The surface at issue on the Alphaproteobacterial protein Fic (filamentation induced by cAMP) is mostly helical. It mixes aromatic and aliphatic side chains with small and polar ones, and runs into a loop near the end of the chain.

Target sequence: MREHGEWEAWLDFFLTGVADTANQAFDAATRIVDLFKEDRERITTESDRAGSALRIYDLFQQNPFLTANQLVQKTGLSTPTVNAALADLERFGIVEEITGRKRGRVFSYRRYLAILSEGTDPLPTTA

The starting design is a 63-residue minibinder with three helices and no reliable placement on the target.

Starting sequence: MNLSKEEVDKIIDILLDRQKPRFGFLKDKEIRQRIKDAYYESQHGDLAYFLIVNIIIDAMLNQ

In silico complex, binder last:
Amino acid sequence: MREHGEWEAWLDFFLTGVADTANQAFDAATRIVDLFKEDRERITTESDRAGSALRIYDLFQQNPFLTANQLVQKTGLSTPTVNAALADLERFGIVEEITGRKRGRVFSYRRYLAILSEGTDPLPTTA
Amino acid sequence: MNLSKEEVDKIIDILLDRQKPRFGFLKDKEIRQRIKDAYYESQHGDLAYFLIVNIIIDAMLNQ
């Protein structure tokens, strides 16, 4: 009985750690799917170029960091078309440019990254 | 303290079974195996978390 209780206590400790990782993944995925529905609905409803905007948006669902050149290569859309679609996604608050003034501008799916990073959970630097 | 692959596999099955009432697609053995494979390929860590998140998202969107 004693040895069984000590063994179960160790298993509870280990299972709690693995369960927290799994629960975080399920919770994150649920929130991300809800985010994807919200953002897709907004693009569909509010973009004057919803077709091209949705095509590049679908790529951001697969990879939350993309350059304009990667979007051109992956979609086959012209550079002006990709840039116009990116401008819509920025206007809706879905993506943001993170590189500033350097060539090879990188855009990020900000809310998607925020939800993902909660599962890795370094304490944020506070002001 | 390293667990054997069989011990980790049983633990993952227990965890997925606890989530089945909320996520019915976890009855699918192929989806369960993809989650296990992601865990093993990532060598248990933040990469496992990201891969598992993507597997779950894909399963939810294809329901």

All structures and changes in binding described here are predictions, not measurements. Each step makes one or more swaps in the binder and compares the result with the baseline, the best design so far.

## Step 1: Gln33 to Arg

Binder Gln33, in the second helix, has no established target partner. Changing it to Arg does not appreciably alter predicted affinity. The added positive charge leaves the binder's placement uncertain, and the baseline stands.

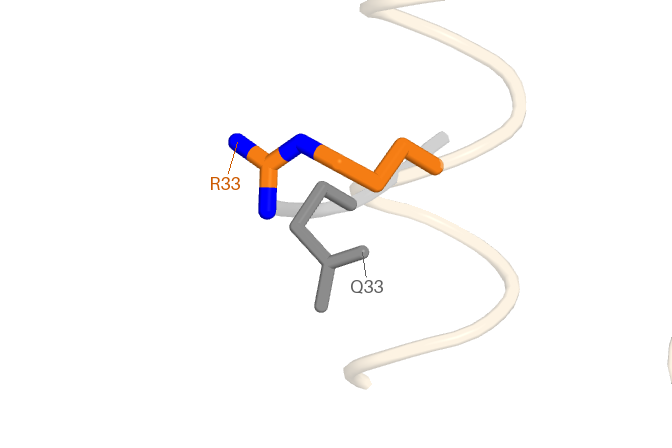
Gln33 to Arg, with the old side chain gray and the new one orange; target residues, blue in close-ups, are too distant to appear here. In every panel, a dashed line is a polar contact in that particular model; only those that persist from model to model count as bonds in the text.

## Step 2: Leu16 to Phe and Ile57 to Val

Binder Leu16, in the first helix, becomes aromatic, while Ile57, in the third, loses a methyl group. Neither has known contacts yet. In the prediction, the double mutant looks like a wash. It finds no dependable position, and neither swap is kept.

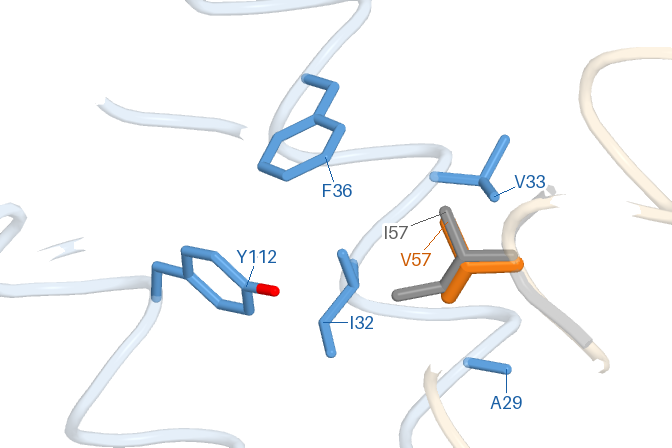
Ile57 to Val beside target Ala29, Ile32, Val33, Phe36 and Tyr112.

## Step 3: Ile11 to Leu and Arg22 to Tyr

These swaps in the binder's first helix reshape one side chain and remove the charge of another, both without assignable partners. When they are introduced, predicted binding is weakened, so both are dropped. There are no trustworthy contacts to explain the loss, and either swap could be responsible.

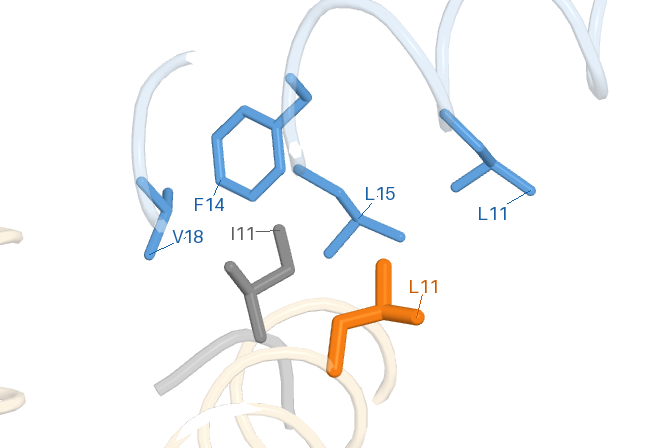
Ile11 to Leu near target Leu11, Phe14, Leu15 and Val18.

## Step 4: Leu26 to Ile

Binder Leu26, a loop residue with undefined contacts, becomes its isomer Ile. Of the two designs, the better predicted binder is the baseline. Branching next to the backbone may suit the loop poorly, but the variant's placement is too uncertain to show this.

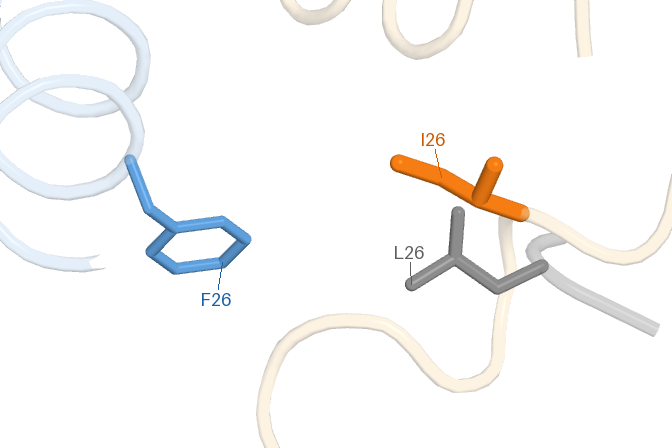
Binder Leu26 to Ile beside target Phe26.

## Step 5: Leu26 to Met

The same loop leucine now becomes the unbranched Met. This swap is predicted to be roughly neutral for binding and is not carried forward. The variant does have a defined contact, with binder Met26 lying against target Phe26. A flexible, sulfur-bearing chain generally suits an aromatic ring, though here it brings no clear advantage.

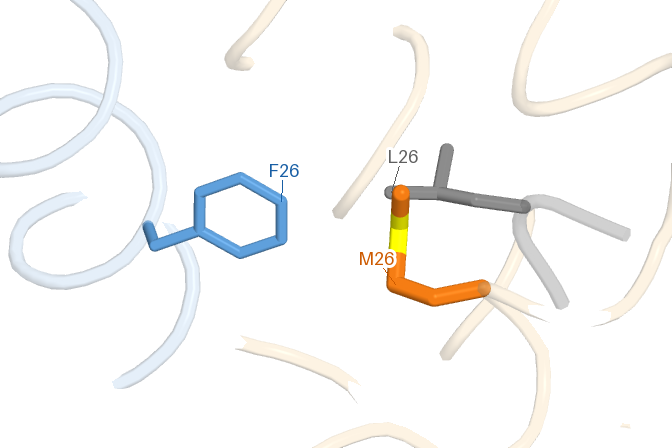
Binder Leu26 to Met beside target Phe26.

## Step 6: Gln19 to Arg and Ile56 to Leu

Binder Gln19 lies in the first helix and Ile56 in the third, neither with established contacts. Introducing Arg and Leu increases predicted affinity, and the pair enters the baseline.

Arg19 hydrogen-bonds to target Asn23 and rests against both that residue and target Phe26. Leu56 fits against target Ala25, Phe26 and Ala29. Arginine plausibly supplies reach and a hydrogen-bond donor, while leucine may fill the space above the small alanines. The gain cannot be assigned to either alone.

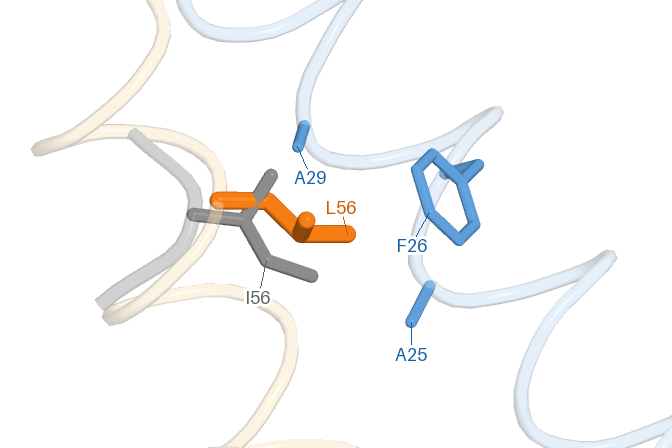
Ile56 to Leu with target Ala25, Phe26 and Ala29.

## Step 7: Met1 to Trp and Tyr49 to Gln

The binder's terminal Met1 touches target Trp7. Its Tyr49, in the third helix, lies against target Gln24, Ala25, Ala28, Gly119 and Thr120 and hydrogen-bonds to the backbone of target Leu116. Together, the swaps sharply decrease predicted affinity and are discarded. The binder loses its defined placement. Removal of the well-embedded ring is a likely cause, although Trp1 may contribute.

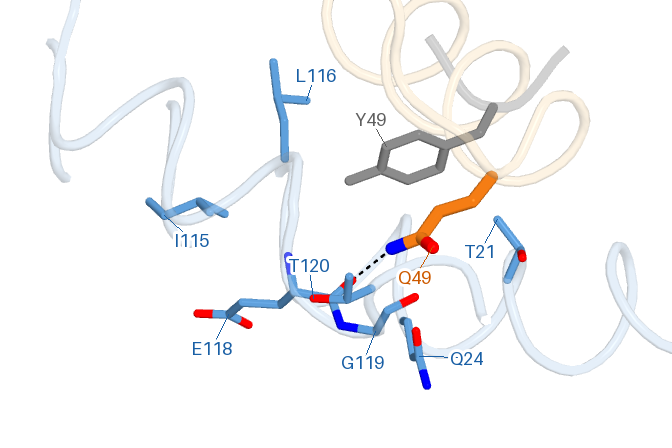
Tyr49 to Gln amid target residues including Gln24, Leu116, Gly119 and Thr120.

## Step 8: Tyr49 to Phe

This swap keeps the ring of binder Tyr49, lodged between target helices, but removes the hydroxyl available to the backbone of target Leu116. The mutant looks like a setback in the prediction, and Tyr stays. Its placement is again unreliable, suggesting that the ring needs the hydrogen bond to anchor it.

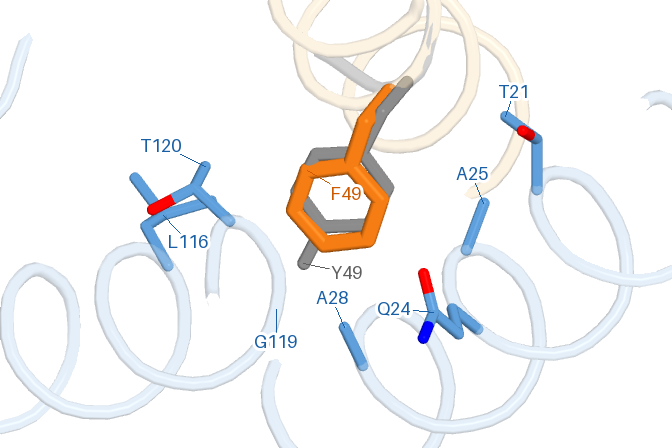
Tyr49 to Phe with target Thr21, Gln24, Ala25, Ala28, Leu116, Gly119 and Thr120.

## Step 9: Tyr39 to His and Asp46 to Glu

Binder Tyr39, in the second helix, contacts target Val18 and Thr21 and hydrogen-bonds to the Val18 backbone. Binder Asp46, in the third, touches target Thr120. With both swaps introduced, modelled binding is weakened and the baseline is retained. The variant has no settled position. Histidine may be too short to reproduce the tyrosine's bond, but its effect cannot be separated from that of the longer acid.

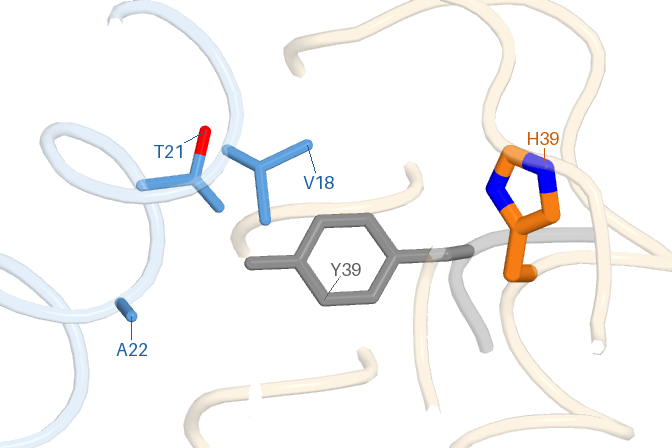
Tyr39 to His, with the variant laid onto the baseline's pose, near target Val18, Thr21 and Ala22.

## Step 10: Leu61 to Glu

Binder Leu61, near the end of the third helix, rests on target Val33. Between the baseline and the Glu variant, the prediction favors the baseline. The variant cannot be placed reliably, perhaps because a carboxylate gives up water beside valine and gains no polar partner in return.

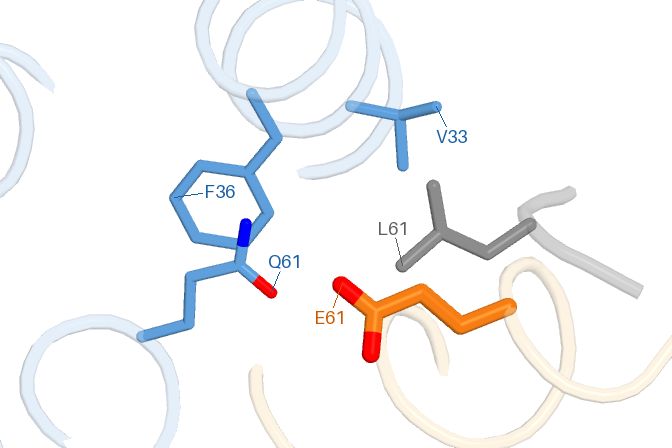
Binder Leu61 to Glu near target Val33, Phe36 and Gln61.

## Step 11: Leu15 to Met

Binder Leu15, in the first helix, contacts target Val18. Met here is predicted to be about neutral for binding and is not adopted. It touches target Ala19 as well as Val18, so the site appears to accept either of these similarly sized nonpolar chains.

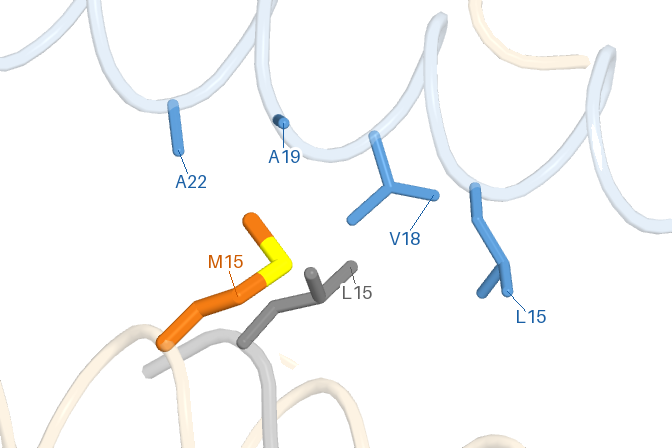
Binder Leu15 to Met with target Leu15, Val18, Ala19 and Ala22.

## Step 12: Leu26 to Ile and Val53 to Ile

In the present baseline, the binder's loop residue Leu26 meets target Phe26, and its third-helix Val53 sits against target Ala25 and Leu116. Introducing Ile at both positions lowers predicted affinity, and neither is kept. The binder's position becomes uncertain. An extra methyl at position 53 may crowd the interface, but Ile26 was already unfavorable alone and could account for the loss.

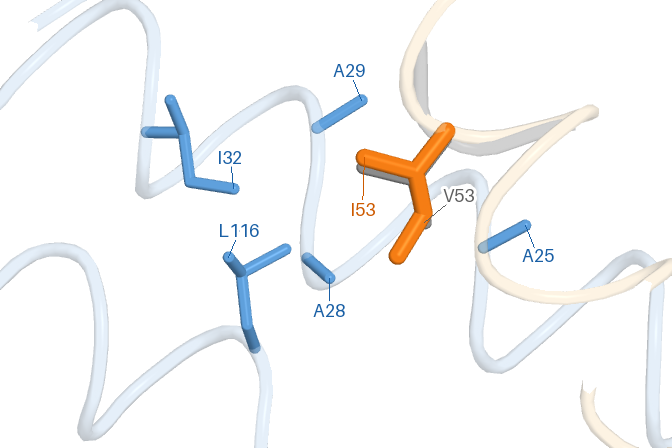
Val53 to Ile among target Ala25, Ala28, Ala29, Ile32 and Leu116.

## Step 13: Met1 to Phe

Binder Met1 lies against target Trp7. The change to Phe leaves predicted affinity much as it was, and Met remains. The new ring meets target Trp10 instead, suggesting that the chain end can trade one aromatic neighbor for another with little consequence.

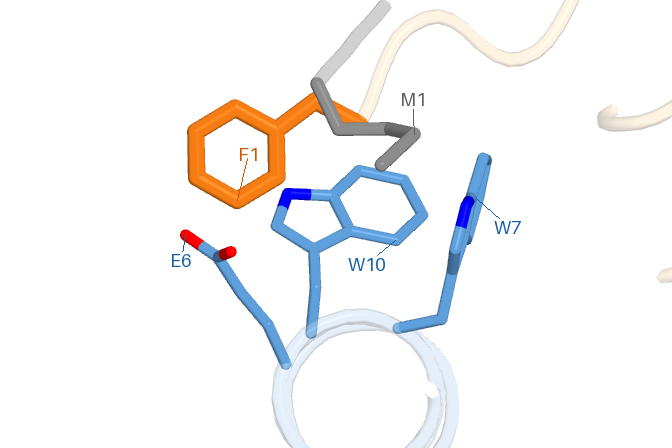
Met1 to Phe near target Glu6, Trp7 and Trp10.

## Step 14: Ile11 to Val and Gly45 to Phe

Binder Ile11, in the first helix, contacts target Leu15, while Gly45, in the third, only grazes target Thr21. The double mutant looks like a large improvement in predicted binding and becomes the baseline.

Val11 preserves the contact with target Leu15. Phe45 covers target Phe14, Gly17 and Val18, and binder Ile57 gains a contact with target Phe36. A glycine leaves a hollow on a helix, and the new ring probably fills the one at target Gly17. That is an appealing explanation, but neither swap is tested alone.

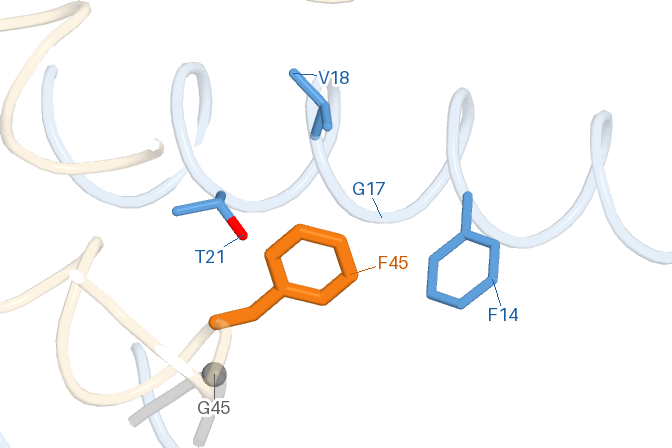
Gly45 to Phe with target Phe14, Gly17, Val18 and Thr21.

## Step 15: Phe23 to Ile

Binder Phe23 reaches from a loop to target Phe26. When Ile takes its place, predicted binding is greatly weakened, so Phe stays. Ile23 still touches the target ring, but binder Ile57 loses target Phe36. The broad aromatic face may help orient the whole binder in a way that a smaller, branched chain cannot.

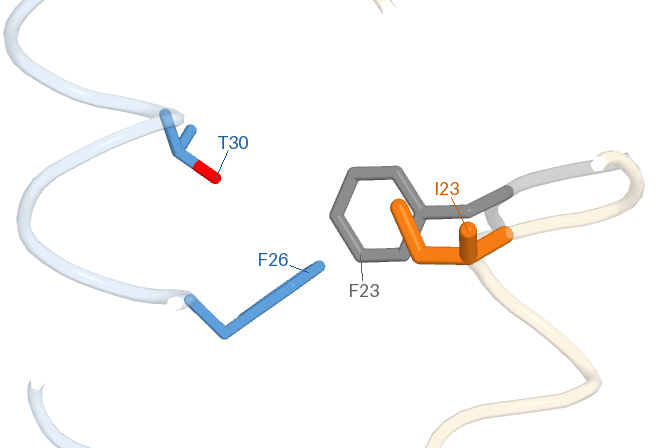
Phe23 to Ile beside target Phe26 and Thr30.

## Step 16: Asp46 to Asn

Binder Asp46 rests against Thr120 in the target's loop. Of the baseline and the Asn variant, the better predicted binder is the variant, which is carried forward.

Asn46 keeps that contact and adds a hydrogen bond to the backbone of target Asp121, although binder Ile57 parts from target Phe36. The amide can donate a hydrogen bond where the carboxylate cannot, and it may also relieve repulsion from the target's aspartate. The Phe36 contact appears dispensable.

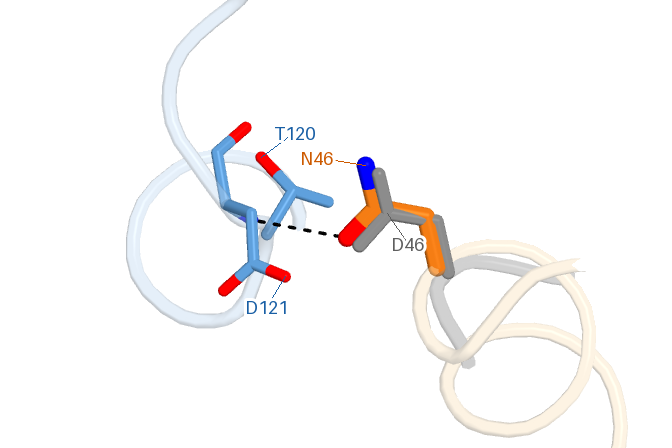
Asp46 to Asn beside target Thr120 and Asp121.

## Step 17: Leu16 to Phe

Binder Leu16, in the first helix, now adjoins target Phe26. Applied to this baseline, Phe is predicted to be detrimental to binding and is set aside. It still meets the target ring, but binder Leu15 loses target Val18, and binder Arg19 no longer lies snugly against target Asn23. The larger side chain probably displaces its neighbors, a cost that the uncertain placement or the accompanying swap may have hidden in step 2.

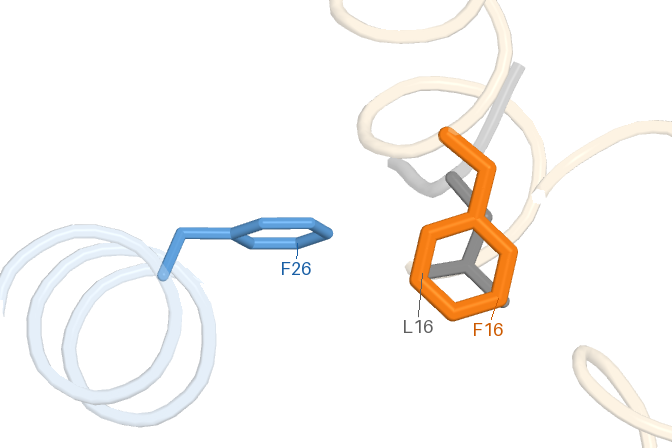
Leu16 to Phe beside target Phe26.

## Step 18: Asn2 to Ser and Leu56 to Glu

Binder Asn2, in the terminal loop, just brushes target Trp7, whereas Leu56 sits against target Ala25, Phe26 and Ala29. Introducing both swaps greatly decreases predicted affinity, and the baseline stands. The variant has no dependable placement. Burying a charge in that nonpolar patch is the likelier cause, though Ser2 is not examined separately.

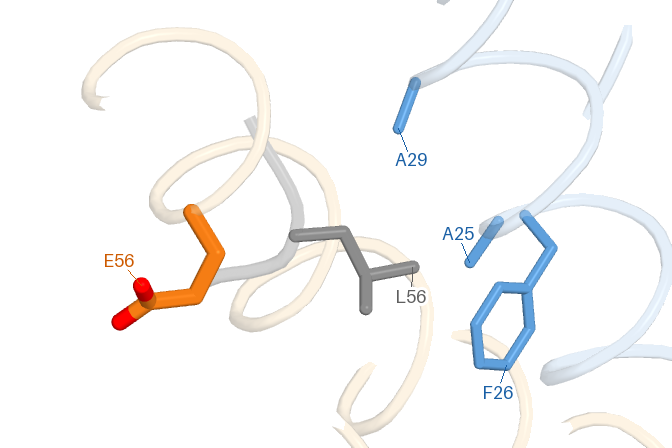
Leu56 to Glu, with the variant laid onto the baseline's pose, near target Ala25, Phe26 and Ala29.

## The resulting design

The best design is the baseline from step 16, carrying Ile11 to Val, Gln19 to Arg, Gly45 to Phe, Asp46 to Asn and Ile56 to Leu. It is predicted to bind far better than the start, and its interface is modelled with confidence.

Final sequence: MNLSKEEVDKVIDILLDRRKPRFGFLKDKEIRQRIKDAYYESQHFNLAYFLIVNILIDAMLNQ

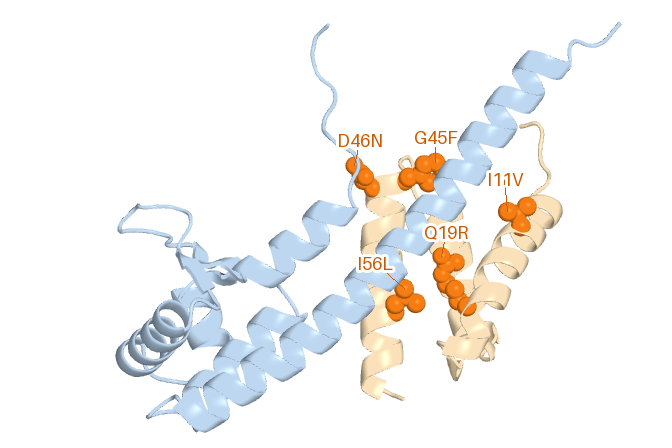
The whole final complex, with the target pale blue, the binder pale orange and the side chains that differ from the start as orange spheres.

## What this target wants

The predictions favor a close-fitting nonpolar face with aromatic anchors. On the binder, Phe45 covers target Gly17 and its neighbors, Phe23 meets target Phe26, and Tyr49 bridges the target's helices while bonding to the backbone of target Leu116. Single swaps support the ring at 23 and the hydroxyl at 49, whereas the case for Phe45 rests on a paired swap.

Medium-sized nonpolar side chains complete this face. Binder Leu16, Leu26 and Leu56 gather around target Phe26, and binder Val53, Ile57, Met60 and Leu61 follow the target helix from Ala25 to Val33. The favored polar groups have specific partners: binder Arg19 bonds to target Asn23, Tyr39 to the target backbone at Val18 and Ala22, and Asn46 to the target backbone at Asp121. Binder positions 1 and 15 are more forgiving, accepting Phe and Met respectively.

The predictions disfavor acidic side chains at binder positions 46 and 61, and probably 56. They also argue against Ile at 23 or 26, an aromatic ring at 16 and loss of the Tyr49 hydroxyl. Added bulk appears most useful where the target leaves room for it, over its glycine hollow, and risky where the binder already fits closely.